# Designing a minibinder against an Ignicoccus regulator-like protein

The target is a transcriptional regulator-like protein from Ignicoccus, possibly a single domain of it. The site is mostly helical, running from Lys73 to Lys98, with Pro116 and Phe118 supplied by a terminal loop.

Target sequence: MLLRPHCEVAASEVLPSIRAAVVYYLSKHYNLSNYVIAKKIGTTASTVSNYLKDKRSKWDKVNEILNDPEASKLVKLMAKLIAEDKATPEDLSYLMCKTCRTLMRKWQKATCLPIPSF

Starting binder: GKKMSEEEIRELLEEFEKIKDIIERLMRLVKESSGDGELNKELEEMLIDEFEFAKMQFMIELARALN

Computed backbone of the complex, before any changes:
């Protein structure tokens, strides 16, 4: 295997699915428009629209995340904080990392090194 | 095994303090929010479990550092 760190695997394979799940839940559960979502998470409405339309990352993986007893709660918490304008970058970073580690383990992909994670 | 240096132990404590602060803030935010009471209860329970897990992992790492 060439020089490919675990974070690179997460960036290409897992994180887009988590973002799509969060955006999907904001759209469907909180009924937020693409523009409102984009404003709250600091991106463009076009990027939000792509998360909601991208079939390759959206359908199978988003459903799996939202039906997983561990990952779904983390996604719902992130969405709740975003919808209520209470999310900080530190909170979202912690929750994203936790969700990513959960999914990397379940999807049997290369995980982060065994560094203490509280 | 090998004992950690004082610097490494200090870094471990700092890391745990950061995680503790984040979890406590999240618990407060969920408790103070209105809305879906059933979801809020599930999120509080998850955050309690995360805090207990973090404490346990910290104690394990600290025990390794002191032996």
């Amino acid at each position: 295997m060439l020089l490919r760190p675990h974070c690179e695997v997460a960036a290409s394979e897992v994180l887009p699915s988590i973002r799509a799940a969060v955006v999907y839940y904001l759209s469907k559960h909180y009924n937020l428009s693409n523009y409102v979502i984009a404003k709250k998470i600091g991106t463009t409405a076009s990027t939000v629209s792509n998360y909601l339309k991208d079939k390759r990352s959206k359908w199978d993986k988003v459903n799996e995340i939202l039906n997983d007893p561990e990952a779904s709660k983390l996604v719902k918490l992130m969405a709740k904080l975003i919808a209520e304008d209470k999310a900080t970058p530190e909170d979202l970073s912690y929750l994203m990392c936790k969700t990513c580690r959960t999914l990397m383990r379940k999807w049997q992909k290369a995980t982060c090194l065994p560094i203490p994670s509280f | 095994g090998k004992k950690m240096s004082e610097e490494e132990i200090r870094e471990l404590l700092e890391e745990f303090e950061k995680i503790k602060d984040i979890i406590e803030r999240l618990m407060r935010l969920v408790k103070e929010s209105s809305g879906d009471g059933e979801l809020n209860k599930e999120l509080e329970e998850m955050l309690i479990d995360e805090f207990e897990f973090a404490k346990m992992q910290f104690m394990i790492e600290l025990a390794r550092a002191l032996n």

The binder has two helices joined by a loop. It is 67 residues long, so higher numbers always belong to the target. All structures and binding effects described here are computed, and none is measured. Each round mutates the parent sequence, meaning the best design so far.

## Round 1: N40S

The bottom line on N40S is poorer predicted binding. Asn40, in helix 2, hydrogen-bonds to target Lys80, whereas serine makes no lasting contact. The shorter side chain probably cannot reach the lysine.

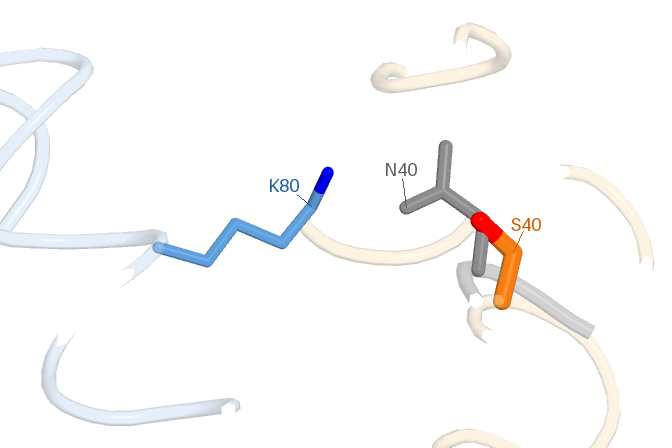
N40S beside target Lys80, with the old side chain gray, the new one orange and the target blue. These views use one predicted model apiece and draw its polar contacts as dashes; the description keeps to bonds found in a majority of the models.

## Round 2: F16Y/F58W

The prediction places F16Y/F58W below the parent sequence. Phe16 in helix 1 and Phe58 in helix 2 both rest against target Phe118, and neither replacement does. Binder contacts from Gln57 to Phe118 and Leu26 to Leu81 also disappear. The larger rings may fit poorly, though we cannot blame either alone.

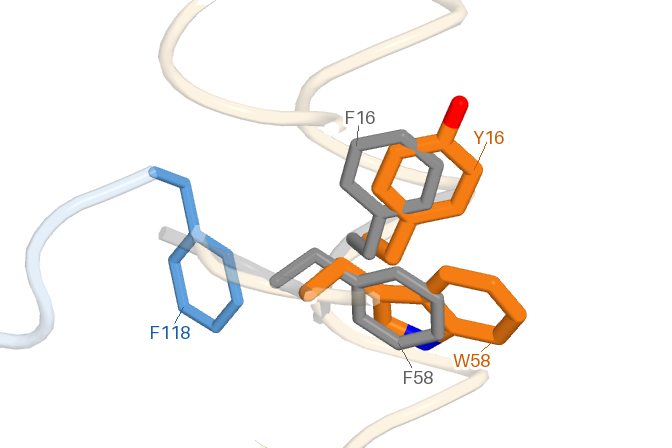
F16Y and F58W with target Phe118.

## Round 3: L39V/L47W

Adding L39V/L47W should make binding much weaker. In the parent's helix 2, Leu39 meets target Lys76 and Leu47 meets Leu77. The variant cannot be placed reliably, so crowding by the bulky tryptophan is only a guess.

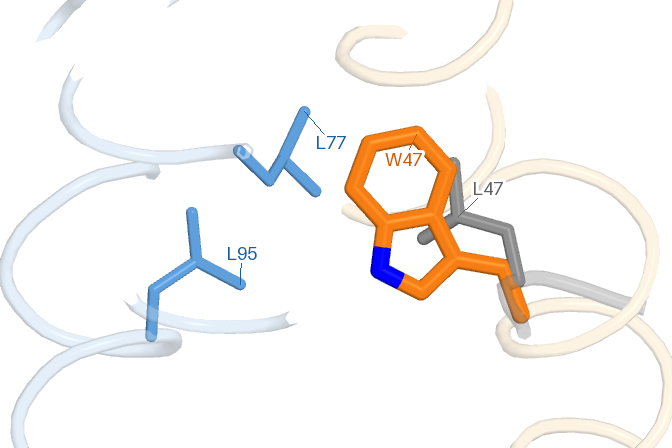
L47W, overlaid on the parent's pose, with target Leu77 and Leu95.

## Round 4: K18R/I19V

I'd call K18R/I19V a predicted winner for binding. In helix 1, Lys18 has no persistent partner, but Arg18 forms a salt bridge with target Glu90. Val19 keeps isoleucine's contacts with Tyr94 and Phe118, while binder Ala54 eases away from Phe118. The new charge pair is a plausible cause, although neither mutation is tested alone. Both enter the parent sequence.

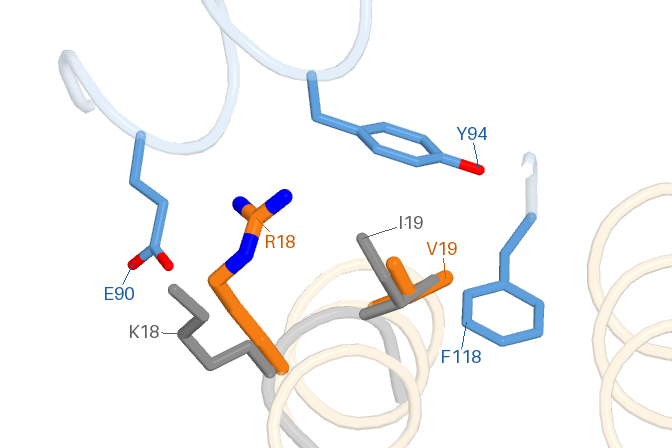
K18R and I19V with target Glu90, Tyr94 and Phe118.

## Round 5: Q57E

In this model, Q57E appears to leave the binder about as good as before. Glutamine and glutamate at this helix 2 position both lie against target Phe118, suggesting that their shared shape matters more than charge. The parent keeps Gln57.

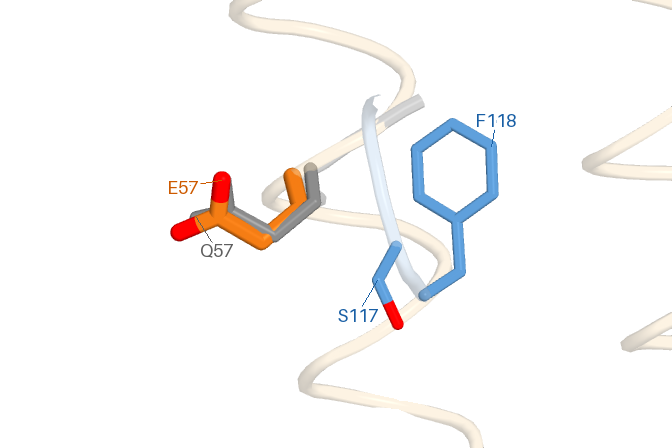
Q57E with target Ser117 and Phe118.

## Round 6: I60S

The model's output for I60S is essentially unaltered binding. Neither isoleucine nor serine at this helix 2 position engages the target, which probably explains the indifference. The mutation is not kept.

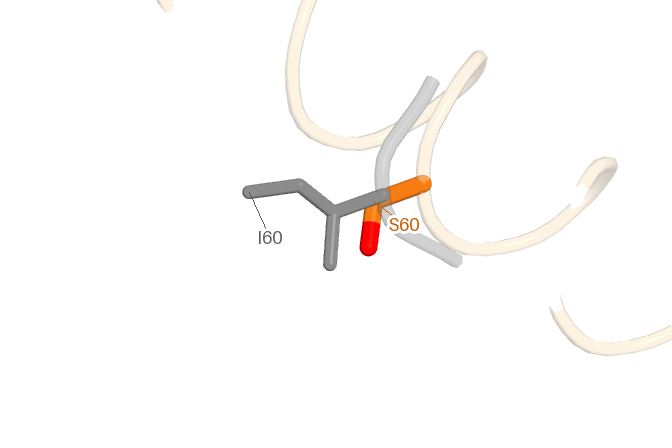
I60S, with no target residue near enough to draw.

## Round 7: I22F/L43I

For I22F/L43I, the bottom line is far poorer predicted binding. Ile22 in helix 1 sits against target Glu90 and Tyr94, and Leu43 in helix 2 against Lys73 and Leu77. No trustworthy arrangement emerges for the variant. Added bulk or altered branching could spoil the fit, but contacts cannot tell us which.

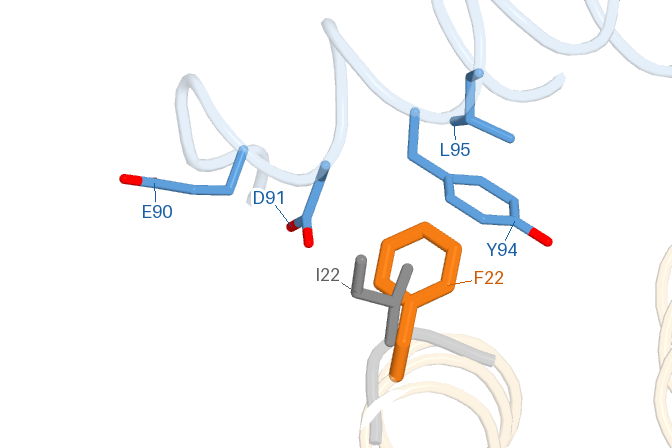
I22F with target Glu90, Asp91, Tyr94 and Leu95.

## Round 8: M46R

M46R falls below the parent sequence in predicted binding. Met46, in helix 2, covers target Lys73, Leu74 and Leu77. Arginine loses Leu77, although binder Glu50 settles against Lys98. A positive charge probably suits this patch of leucine and lysine less well than a flexible, nonpolar side chain.

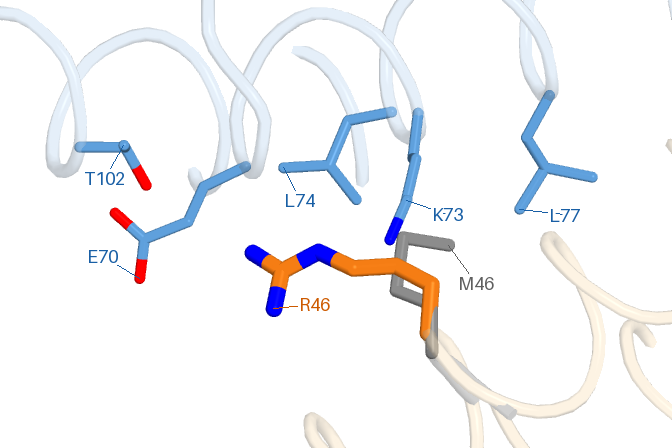
M46R with target Glu70, Lys73, Leu74, Leu77 and Thr102.

## Round 9: E11N

Adding E11N should make little difference to binding. This helix 1 position has no regular target partner before or after, so removing its charge presumably costs nothing. Glu11 stays.

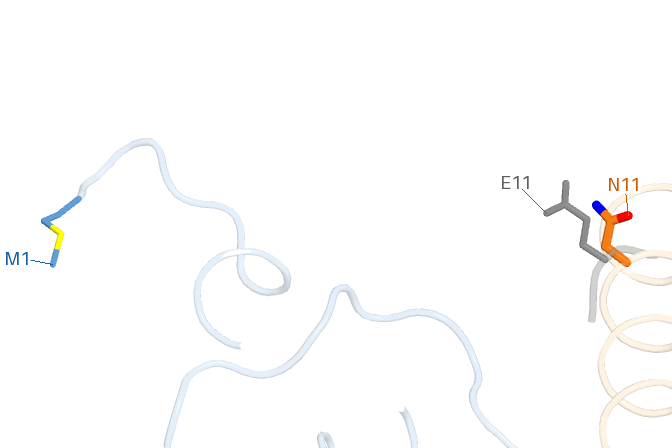
E11N with target Met1.

## Round 10: L39A/A54Y

I'd call L39A/A54Y a heavy loser for predicted binding. In helix 2, Ala39 gives up leucine's contact with target Lys76, while Tyr54 presses against Phe118, which alanine only grazes. Binder Glu15 shifts from Phe118 to Ser117, Val19 leaves Tyr94, and the bridge from Arg18 to Glu90 breaks. New contacts from Glu42 to Lys73 and from the Ser34 backbone to Lys80 apparently cannot compensate for this rearrangement.

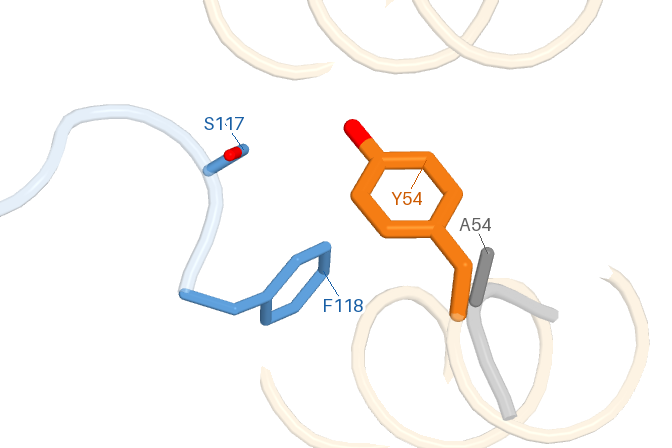
A54Y with target Ser117 and Phe118.

## Round 11: L26F

In this model, L26F leaves binding roughly where it was. Leu26, in helix 1, touches target Leu81, Asp91 and Leu95, and phenylalanine adds Leu77 and Tyr94. Hydrogen bonds appear from binder Arg25 to the Lys86 backbone, Ser33 to Glu84, and Asp36 to target Tyr30, but binder Leu47 loses Leu77. Extra contacts need not bring a gain, and Leu26 stays.

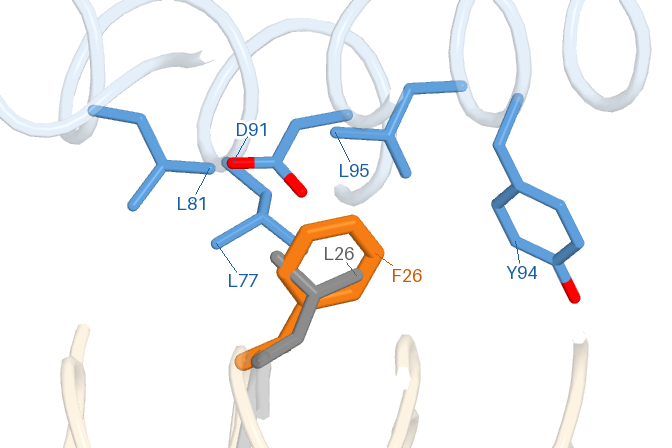
L26F with target Leu77, Leu81, Asp91, Tyr94 and Leu95.

## Round 12: F16L

The model's output for F16L is impaired binding. Leucine still reaches target Phe118 from helix 1, and binder Ala54 regains that ring, but Arg18 loses its bridge to Glu90. Together with round 2, this suggests a preference for phenylalanine's particular shape at position 16.

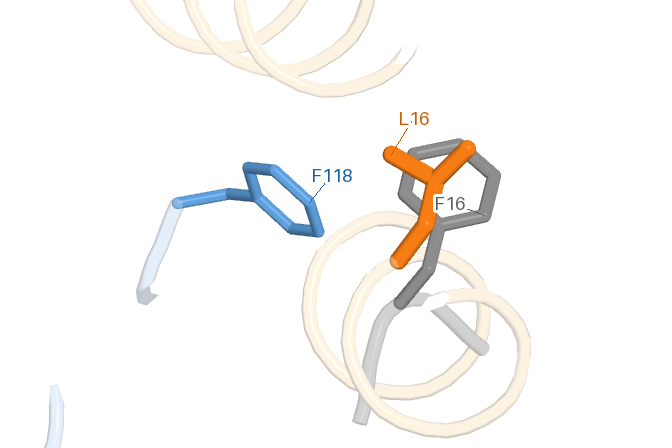
F16L with target Phe118.

## Round 13: E8R/F58H

With E8R/F58H, the bottom line is poorer predicted binding. Position 8, in helix 1, stays clear of the target. In helix 2, His58 loses phenylalanine's contact with target Phe118, and binder Leu12, Glu15 and Phe16 lose theirs too. The more polar histidine is the likelier cause, though it is not tested alone.

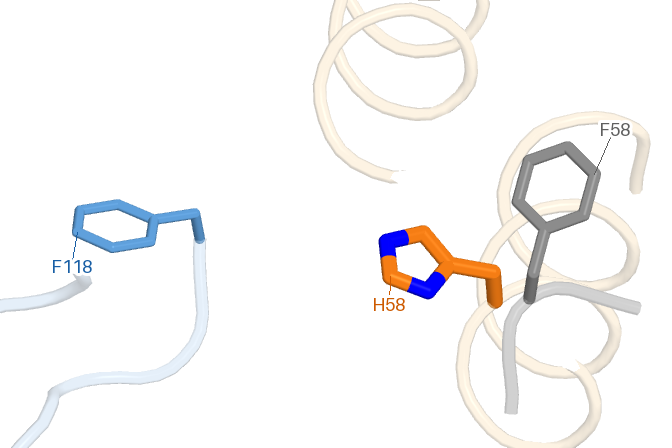
F58H with target Phe118.

## Round 14: L39I/E50R

The prediction puts L39I/E50R far below the parent sequence. In helix 2, Ile39 leaves target Lys76 and merely brushes target Tyr25 and His29. Arg50 still touches Lys98, but replaces glutamate's salt bridge with like charges side by side. Binder Glu42 gains Lys73 and Lys76, and Ala54 gains Phe118. Repulsion and the lost leucine contact may both contribute to the decline.

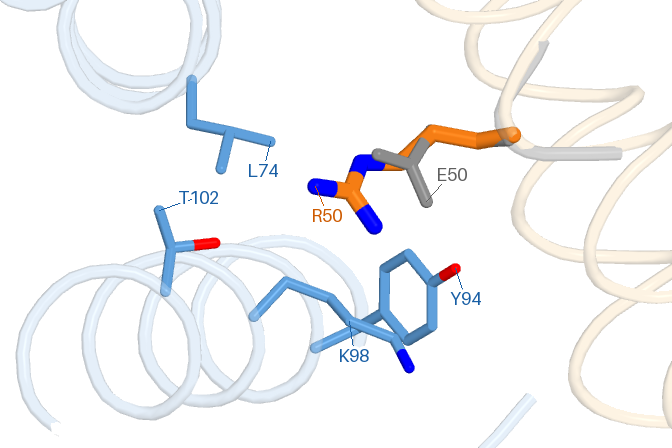
E50R with target Leu74, Tyr94, Lys98 and Thr102.

## Round 15: L29F

Adding L29F should make binding tighter. Leu29, in helix 1, contacts target Leu81 and Lys86. Phenylalanine keeps these and extends to Leu77, Lys80 and Glu84, while binder Ser33 gains a hydrogen bond to Glu84. The ring seems to fill spare room among the leucines and the nonpolar stems of charged side chains. L29F joins the parent sequence.

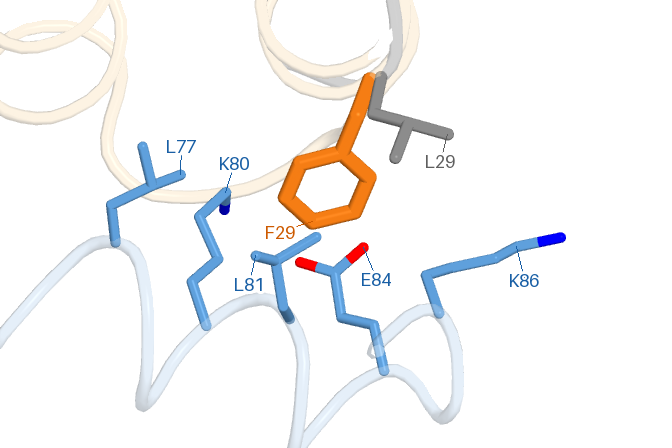
L29F with target Leu77, Lys80, Leu81, Glu84 and Lys86.

## Round 16: E50I

I'd call E50I about neutral for predicted binding. The salt bridge from helix 2 to target Lys98 vanishes, and isoleucine only skims Leu74, Tyr94, Lys98 and Phe118. The bridge thus looks dispensable, so its loss alone is unlikely to explain round 14. The parent keeps Glu50.

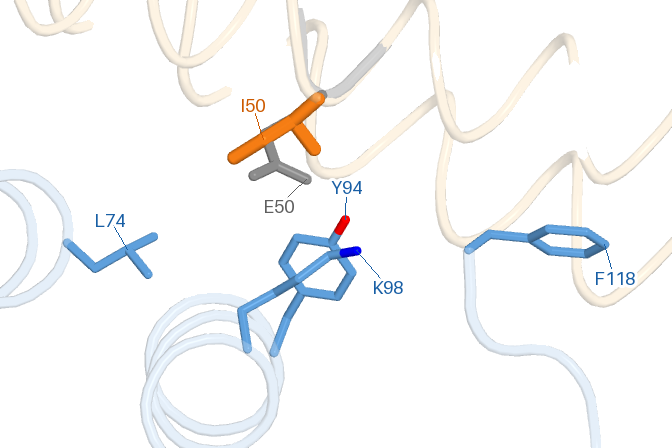
E50I with target Leu74, Tyr94, Lys98 and Phe118.

## Round 17: L26G/L47F

In this model, L26G/L47F appears to leave the binder far worse at binding. Leu26 in helix 1 normally meets target Leu81, Asp91 and Leu95, and Leu47 in helix 2 meets Leu77. The variant's placement is too uncertain to interpret. Glycine removes a side chain and tends to destabilize helices, while phenylalanine may crowd position 47.

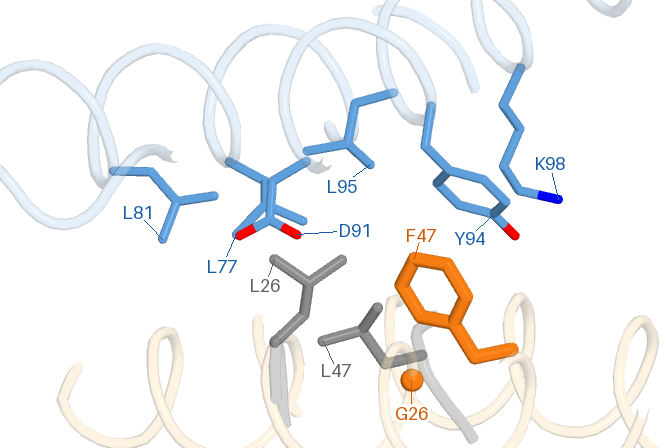
L26G and L47F with target Leu77, Leu81, Asp91, Tyr94, Leu95 and Lys98.

## Round 18: E15A/S34L

The model's output for E15A/S34L is severely impaired binding. Glu15 in helix 1 borders target Phe118, and Ser34 in the loop lightly touches Lys80 and Glu84. The variant finds no dependable position on the target, and these modest contacts do not explain so large a drop.

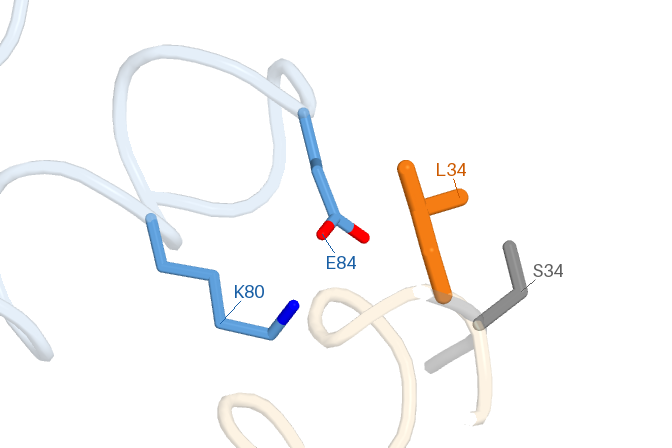
S34L, overlaid on the parent's pose, with target Lys80 and Glu84.

## What the target wants

The best design carries K18R/I19V/L29F. Its interface is modelled confidently, and its predicted binding is far better than that of the start.

Final binder: GKKMSEEEIRELLEEFERVKDIIERLMRFVKESSGDGELNKELEEMLIDEFEFAKMQFMIELARALN

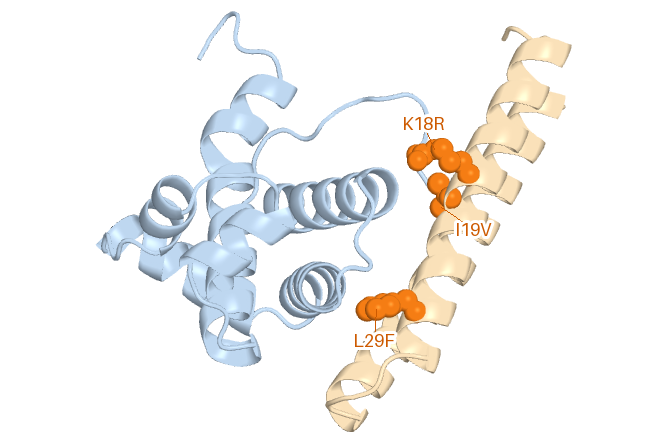
The final complex, with the target pale blue, the binder pale orange and the mutated side chains as orange spheres.

The predictions favor a nonpolar center over target Leu77, Leu81, Tyr94 and Leu95. Binder Phe29 is the one individually demonstrated gain, and position 26 accepts leucine or phenylalanine. Val19, Ile22, Ile23, Leu43, Met46 and Leu47 complete this surface. Target Phe118 forms a second focus, best served here by phenylalanine at binder positions 16 and 58.

Around these patches, the predictions favor polar partners with enough reach: Arg18 and Arg25 facing target Glu90 and Asp91, Asn40 facing Lys80, and Ser33 facing Lys80 and Glu84. Binder positions 11, 50, 57 and 60 each tolerate the neutral substitution described above.

They disfavor serine at binder position 40, leucine at 16 and arginine at 46. More tentatively, since the evidence comes from paired mutations, avoid replacing Leu39, enlarging positions 22, 47 or 54, putting glycine at 26, combining E15A with S34L, or setting a positive charge against target Lys98.